Student: How does a binder grip a surface where charged arginines crowd around a hydrophobic patch? That is the problem posed by this site on the ribonuclease P protein component from Thermodesulfobacteriota, and the binder is a nanobody.

The target sequence: MNRQTLRPWERIRNSADFTRCFKAGKRKRLPGLTVVYAPNSRGYRRIGLSVGRRIGPAVKRNRVKRILREIFRRNKTIFPDGYDFVFVPREDFLEIKWEEHIRHLRDAFYSS

The starting nanobody: EVQLVESGGGLVQAGGSLRLSCVASGITDSFEFAAWYRQPPGNERDWVATIVNDRTYYADSVKGRFTVSRDNAKNTLYLQMNSLEPEDTATYYCWDIDVDIWGQGTLVTVSS

The two are predicted to dock like this:
């Protein structure tokens, strides 16, 4: 029933995995959000977050992080298994409704 | 018209140092998600380093020798290259997430 969990192993935490994504990953520039993604050797999908100071104070940055984790957790089927996804939100991320973000992500990633 | 302009290249002896600069014309923001690439003569463009928000990432071949940084006040991205080796000979290109085009690059030649 609870297929929408986000386990600790589904999160990119170490610098080496971020480096791999930036070295070899492809990029999708979406409204308010850039996604860098690369194959991993794990057989499941993972999320990494890079939320910068241009977003605003820590409270605002934490809100953006929570929204991105919720989008990923609730919409896992959009994102291919076996890939790491690094989400890099831009200053206008919160000006876009999260349903719009989901639609943009679906258009970008949900295809054969 | 948005354009990336790299500068600071030249001929240098092995063991020497150079600092490359990249200025983005036609944009108003800093290099929050930016990278350096290089293209050795007759080879494909290789990733060198990335700066994403407040973190930096490096290719193994340059780690410890190269430092990427930015000066937000000057809208300038830098690559400090120390302990240069002949294998570092290449045309160096900067890249920015908001400017998805390549400039002419700046040539670095490291003589033995």
């Amino acid at each position: 029933m609870n297929r929408q969990t986000l386990r600790p192993w589904e999160r990119i935490r170490n610098s080496a995995d971020f480096t791999r994504c930036f070295k070899a990953g492809k990029r999708k520039r979406l409204p308010g959000l850039t996604v860098v993604y690369a194959p991993n050797s794990r057989g499941y999908r993972r999320i990494g977050l890079s939320v910068g100071r241009r977003i605003g104070p820590a409270v605002k940055r934490n809100r953006v992080k929570r929204i991105l984790r919720e989008i990923f957790r609730r919409n896992k089927t959009i994102f291919p298994d076996g890939y790491d996804f690094v989400f890099v939100p831009r200053e206008d991320f919160l000006e876009i409704k999260w349903e719009e973000h989901i639609r943009h992500l679906r258009d970008a990633f949900y295809s054969s | 018209e948005v354009q990336l302009v790299e500068s600071g290249g030249g001929l240098v002896q092995a063991g020497g140092s150079l600092r490359l600069s990249c200025v983005a014309s036609g944009i108003t923001d800093s290099f929050e998600f930016a990278a350096w690439y290089r293209q050795p003569p007759g080879n494909e463009r290789d990733w060198v380093a990335t700066i994403v928000n407040d973190r930096t990432y490096y290719a193994d071949s340059v780690k410890g020798r190269f430092t990427v940084s930015r000066d937000n006040a000057k809208n300038t991205l830098y690559l400090q290259m120390n302990s240069l080796e002949p294998e570092d000979t290449a045309t160096y290109y900067c890249w920015d997430i908001d400017v998805d085009i390549w400039g002419q690059g700046t040539l670095v030649t490291v003589s033995s």

Tutor: It has to cover the nonpolar side chains while leaving the charges with partners or water. The structures here, and every verdict on whether binding rises, falls or holds, are computed rather than measured. Numbering is sequential along each chain, with no antibody scheme.

Student: The first candidate is S30D+V52G. Binder S30 in CDR1 grazes target R54, and V52 in CDR2 rests against target F22 and V88. How does it fare?

Tutor: It is computed to be unfavorable, and no reliable pose emerges. Glycine probably leaves that hydrophobic pair uncovered, though the aspartate may share the blame. The starting design remains the parent sequence.

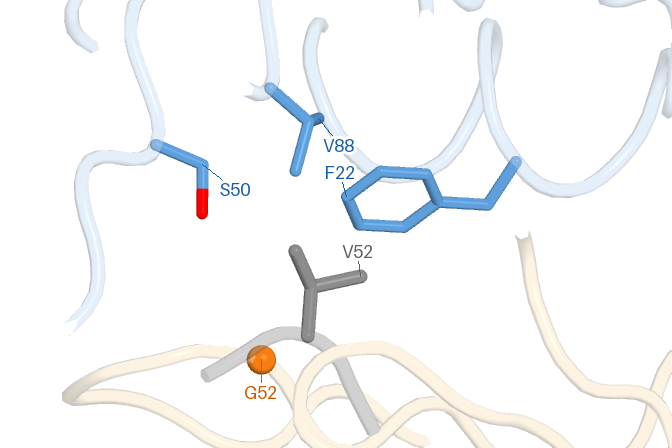
V52G near target F22, S50 and V88, with the old side chain gray, the new one orange and target residues blue. Only one of the repeated predictions is pictured each time, with dashes for its possible hydrogen bonds; the text follows the consensus of the predictions, so the two can differ.

Student: What about F33I? That CDR1 ring lies against target F22, V36 and V88.

Tutor: The mutation is computed to be unfavorable, leaving the binding mode uncertain. Isoleucine is still hydrophobic, so shape may be the trouble: it branches right beside the backbone.

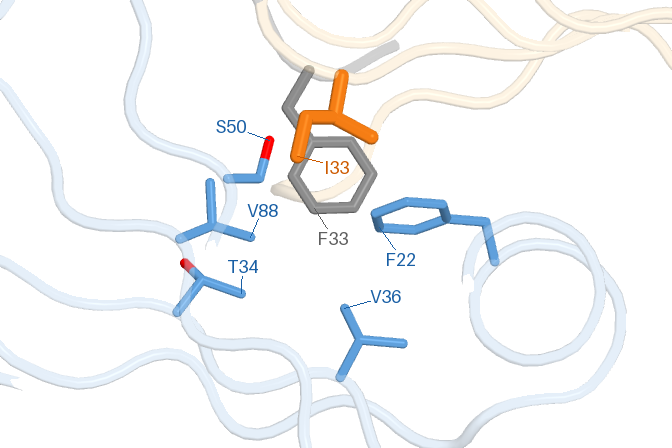
F33I among target F22, T34, V36 and V88.

Student: And D29N, in CDR1? The aspartate only brushes target R54.

Tutor: That is computed to be strongly favorable and becomes the parent sequence. N29 has no lasting target contact, while binder F33 adds packing on target T34. These contacts hardly explain so large a gain; perhaps losing the charge changes how the loop sits.

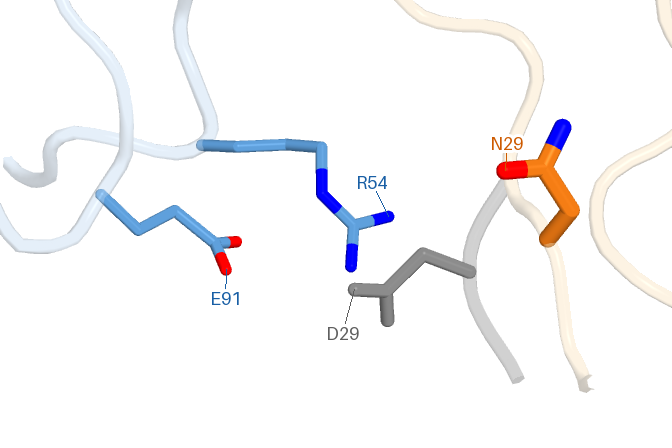
D29N with target R54 and E91.

Student: Next is Y58W+D98L. Binder Y58 in CDR2 skims target T19, and D98 in CDR3 forms a salt bridge with target R29.

Tutor: The pair is computed to be very unfavorable, with no dependable pose. Leucine cannot pair with arginine, a plausible cost, but the bulkier tryptophan could also interfere.

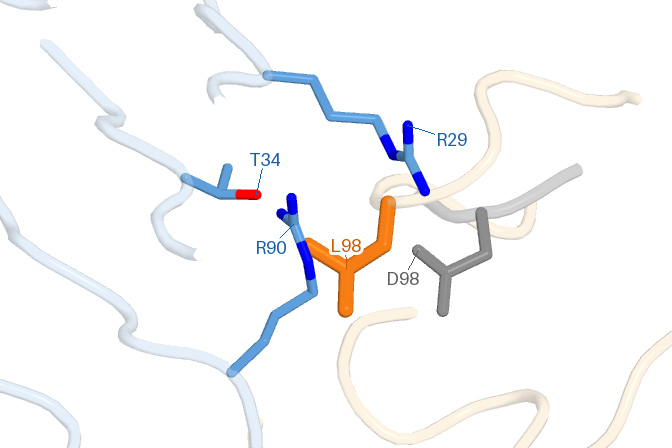
D98L near target R29, T34 and R90, overlaid on the earlier design's pose.

Student: S30A+D98Y changes the same aspartate, along with the serine at the edge of target R54. What happens?

Tutor: This too is computed to be strongly unfavorable, and the nanobody cannot be placed with confidence. Both candidates remove the charge at binder position 98, which suggests it matters, though neither changes it alone.

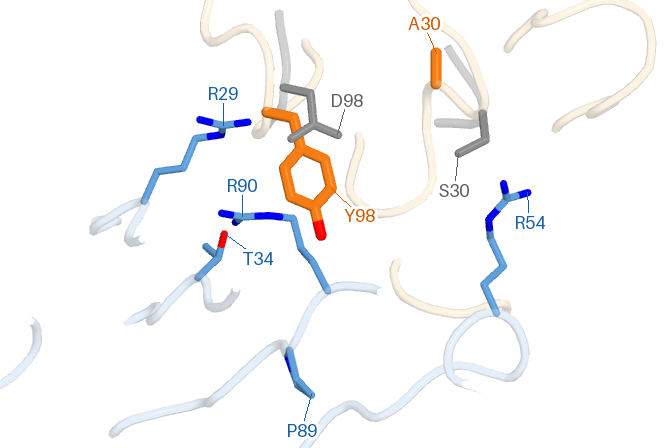
S30A+D98Y near target R29, R54 and R90, overlaid on the earlier design's pose.

Student: What if S30A comes alone, altering just that light touch on target R54?

Tutor: It is computed to be unfavorable, though less so than the pair, so D98Y seems to add its own harm. A30 makes no stable contact. Binder D98 gains salt bridges to target R54 and R90, but binder F33 loses target T34 and binder V52 loses target V88. The new charge pairs apparently fail to repay the lost packing.

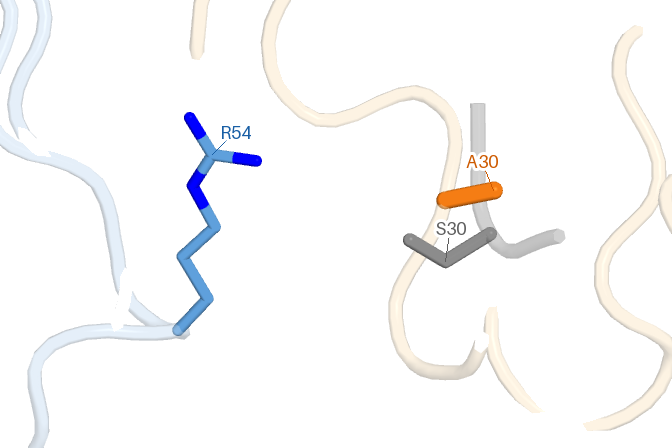
S30A beside target R54.

Student: How about F33L? The ring now touches target F22, T34, V36 and V88.

Tutor: Leucine is computed to be favorable and enters the parent sequence. It keeps target T34 and V88. Binder I97 now leans on target R27, which loses its hydrogen bond to binder Y37. Binder D98 trades its salt bridge for a backbone hydrogen bond to target R29 and a hydrogen bond to target T34. Leucine branches farther out than isoleucine and may fit more easily, although the two come on different parents.

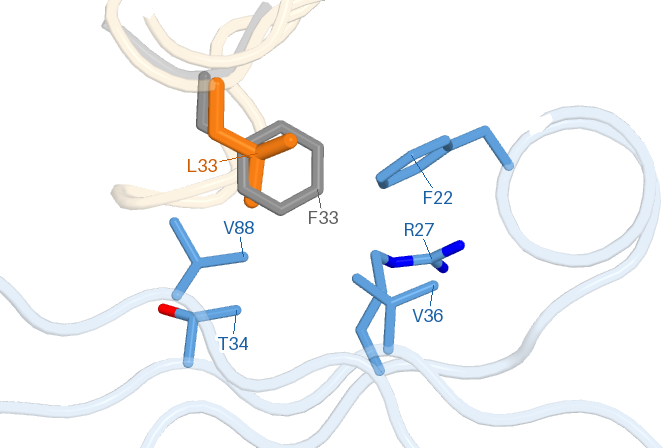
F33L among target F22, R27, T34, V36 and V88.

Student: Then N53A, in CDR2. The asparagine hydrogen-bonds to target S50, including its backbone, and sits against target G52.

Tutor: Here the change is computed to be unfavorable. A53 only grazes target S50, V51 and G52, so the likely cost is hydrogen bonds lost with nothing in return.

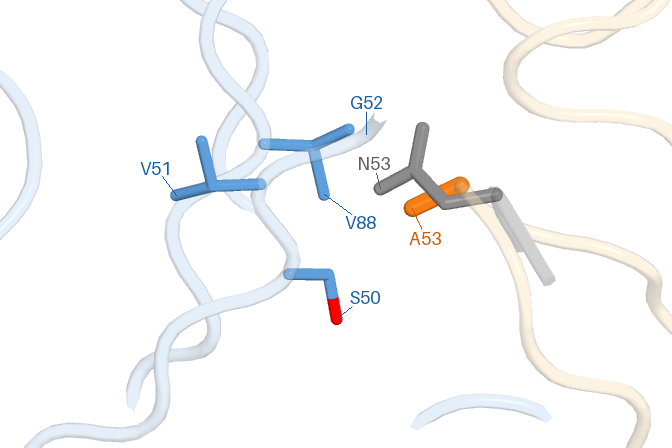
N53A facing target S50, V51 and G52.

Student: N53Y+D54Q replaces that same asparagine and its neighbor, which just reaches target R53. What is predicted?

Tutor: Together they are computed to be highly unfavorable, without a trustworthy pose. Tyrosine may be too large so near the target backbone, and glutamine removes a negative charge beside an arginine. Their shares cannot be separated.

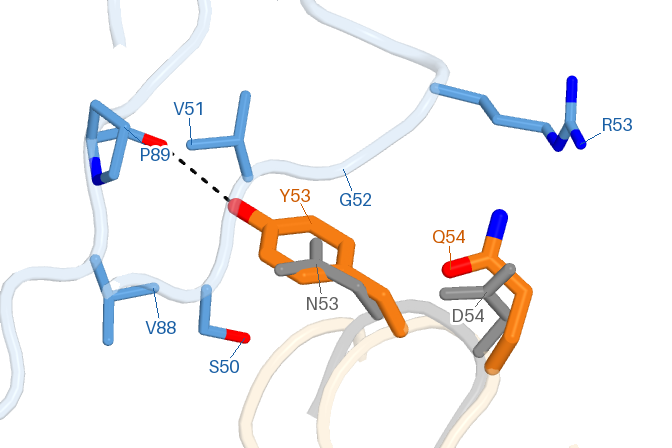
N53Y+D54Q near target S50, G52 and R53.

Student: And L33F+N53P? Binder L33 contacts target T34 and V88, and N53 still holds target S50.

Tutor: That combination is computed to be strongly unfavorable, with no settled docking. It reverses a helpful mutation, while proline gives up the amide and may distort CDR2.

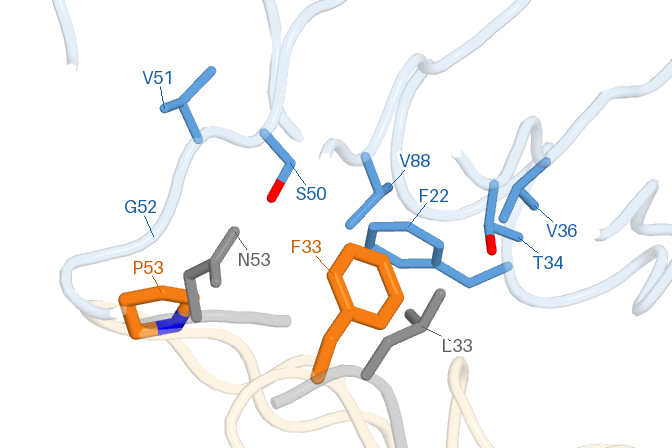
L33F+N53P near target F22, T34, S50 and V88.

Student: Consider E32D+Y57N. Binder E32 in CDR1 lies along target R54, and Y57 in CDR2 covers target F18, T19 and F22.

Tutor: The result is computed to be very unfavorable, and the pose becomes unreliable. A small amide probably cannot cover that helix face as a ring does, though the shorter acid may contribute.

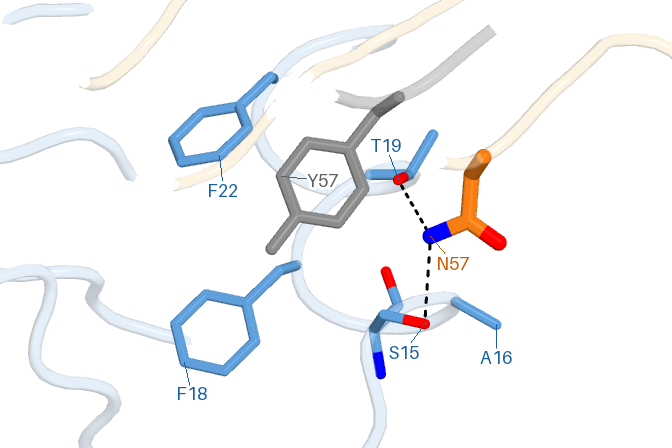
Y57N near target S15, F18, T19 and F22.

Student: What of Y57R+I97M, changing that tyrosine and the CDR3 isoleucine resting on target R27?

Tutor: It is computed to be strongly unfavorable despite several new contacts. Binder R57 hydrogen-bonds to target S15 and T19, while M97 meets target F22 and makes a backbone hydrogen bond to target R27. Binder D98 regains its salt bridge, too. But binder positions 57 and 50 both lose target F22, and 57 also loses target F18. Polar bonds seem a poor substitute for that packing, though neither mutation is isolated.

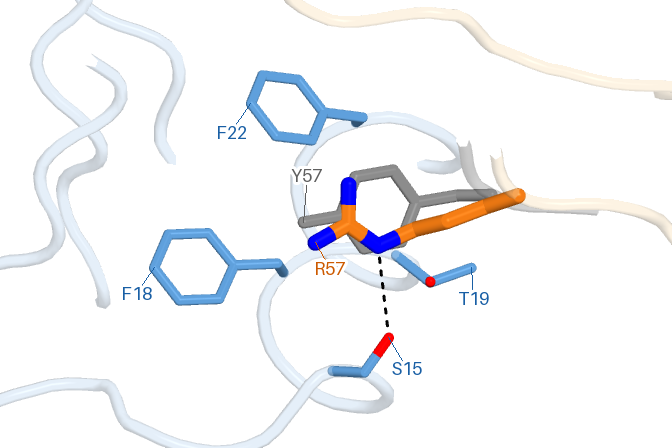
Y57R beside target S15, F18, T19 and F22.

Student: How does N53F do by itself, in place of the asparagine bonded to target S50?

Tutor: Phenylalanine is computed to be very unfavorable and yields no credible pose. It does more harm than alanine on the same parent, which points to crowding on top of the lost hydrogen bonds.

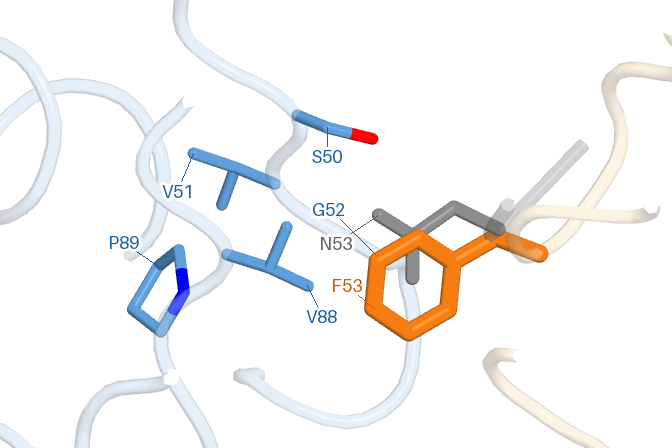
N53F near target S50, V51, G52 and V88.

Student: Take F31G+D54E. Binder F31 in CDR1 has no persistent target contact, and D54 is at the fringe of target R53.

Tutor: This pair is computed to be favorable, and both pass into the parent sequence. Binder E54 lies against target G52 and R53 and hydrogen-bonds to the latter's backbone, while G31 brushes target R54. Binder E32 moves from target R54 to T34, V88 and R90. Binder L33 loses target T34, and D98 its backbone bond to target R29. Glutamate's extra reach may help, or glycine may let CDR1 resettle, or both.

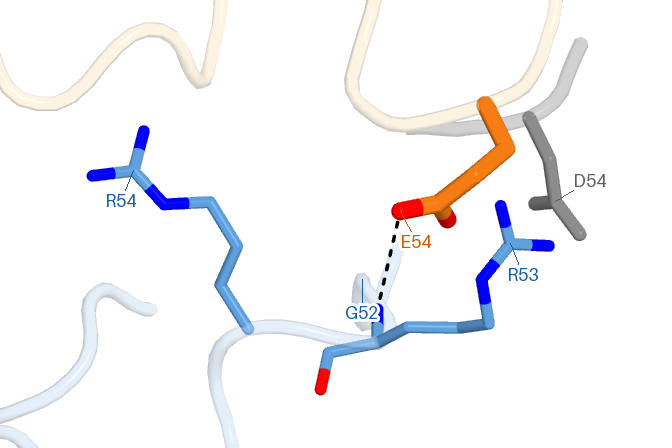
D54E with target G52, R53 and R54.

Student: What about T50D+Y57V? Both CDR2 residues touch target F22, and the tyrosine also covers target F18 and T19.

Tutor: They are computed to be highly unfavorable, with the placement unresolved. A carboxylate against a phenyl ring would be costly to bury, and valine offers much less cover than tyrosine. Either could be responsible.

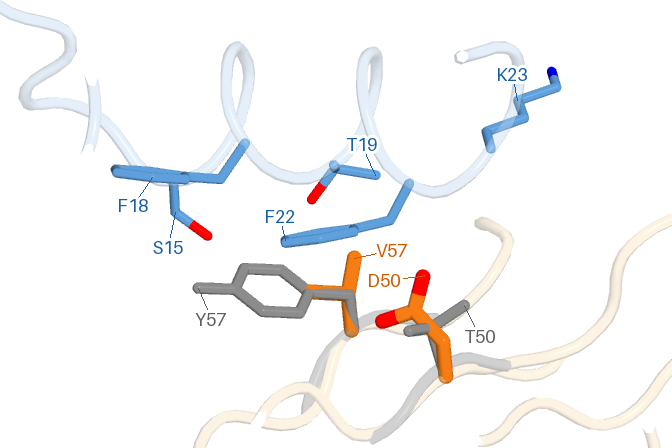
T50D+Y57V near target F18, T19, F22 and K23, overlaid on the earlier design's pose.

Student: And E32V+Y57E? Binder E32 now hydrogen-bonds to target T34, touches V88 and forms a salt bridge with R90, while binder Y57 still covers the helix.

Tutor: Again the pair is computed to be strongly unfavorable, lacking a reliable pose. It removes an acid from beside an arginine and adds one facing aromatic rings, so both halves look mismatched.

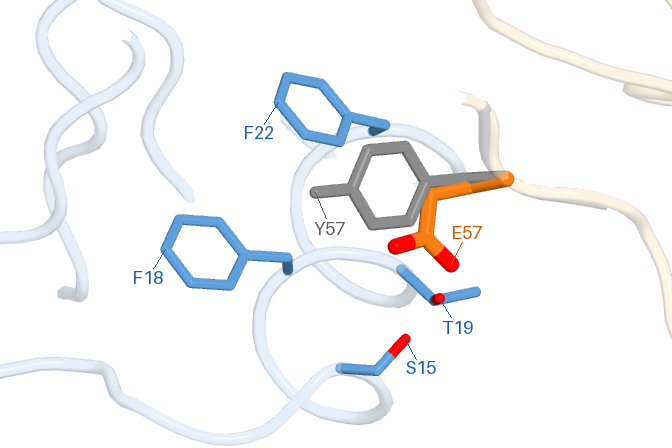
Y57E near target F18, T19 and F22, overlaid on the earlier design's pose.

Student: What happens with N53A+I97E? Binder N53 still bonds to target S50, and I97 rests on target R27, R29 and T34.

Tutor: The combination is computed to be favorable and becomes the parent sequence. A53 again makes only glancing contact. Binder E97 forms a salt bridge with target R90, a hydrogen bond to T34 and a backbone hydrogen bond to R29. Binder E32 leaves target T34, V88 and R90 to pair with R54, although binder R70 also comes near that like charge. Since N53A alone hurts an earlier parent, I97E is the likelier source of the gain, but it never appears alone.

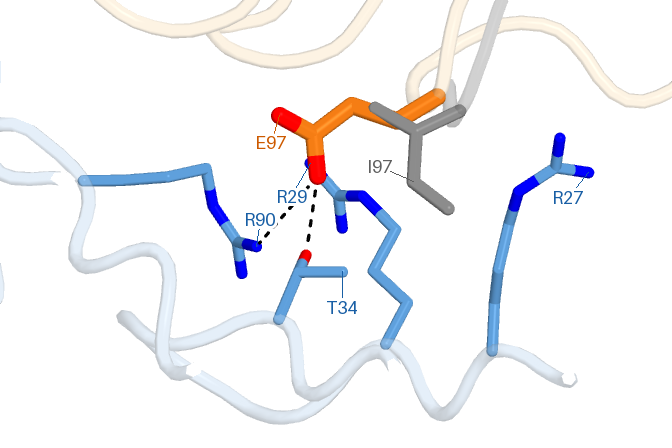
I97E among target R27, R29, T34 and R90.

Student: Which design is best overall?

Tutor: That one, carrying D29N+F31G+F33L+N53A+D54E+I97E. It is computed to be far more favorable than the start, with a confidently predicted interface.

Its sequence: EVQLVESGGGLVQAGGSLRLSCVASGITNSGELAAWYRQPPGNERDWVATIVAERTYYADSVKGRFTVSRDNAKNTLYLQMNSLEPEDTATYYCWDEDVDIWGQGTLVTVSS

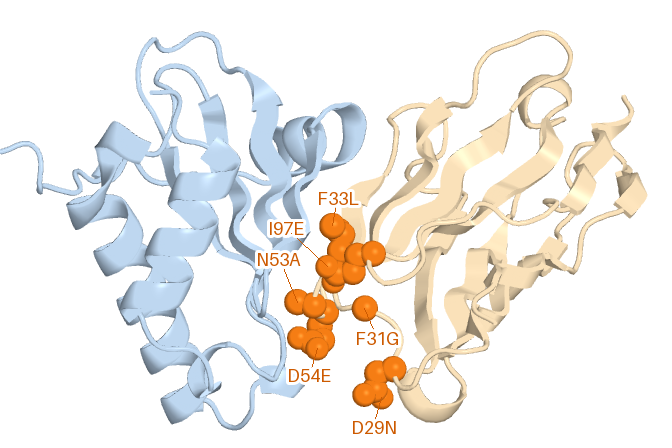
The final complex, with the target pale blue, the binder pale orange and side chains that differ from the start as orange spheres.

Student: So what does this target want from a binder?

Tutor: The predictions favor a covered hydrophobic center. Binder L33, W47, T50, V52 and Y57 all meet target F22, with V52 also reaching target V88. Leucine is preferred at 33, and every candidate lacking the ring at 57 fares much worse, though always with a second mutation.

Around that center, they favor acids that reach the arginines: binder E32 to target R54, E97 to target R90, D98 to target R29, and E54 along target R53. Binder Y37 and W95 engage target R27, and the backbone of binder S30 and G31 holds target R54.

They argue against rings or proline at binder position 53, isoleucine at 33, alanine at 30, and probably charges facing the aromatic patch. Negative charge is not welcome everywhere either, since neutralizing binder D29 gives the largest predicted gain. An acid seems to pay where it can reach a partner.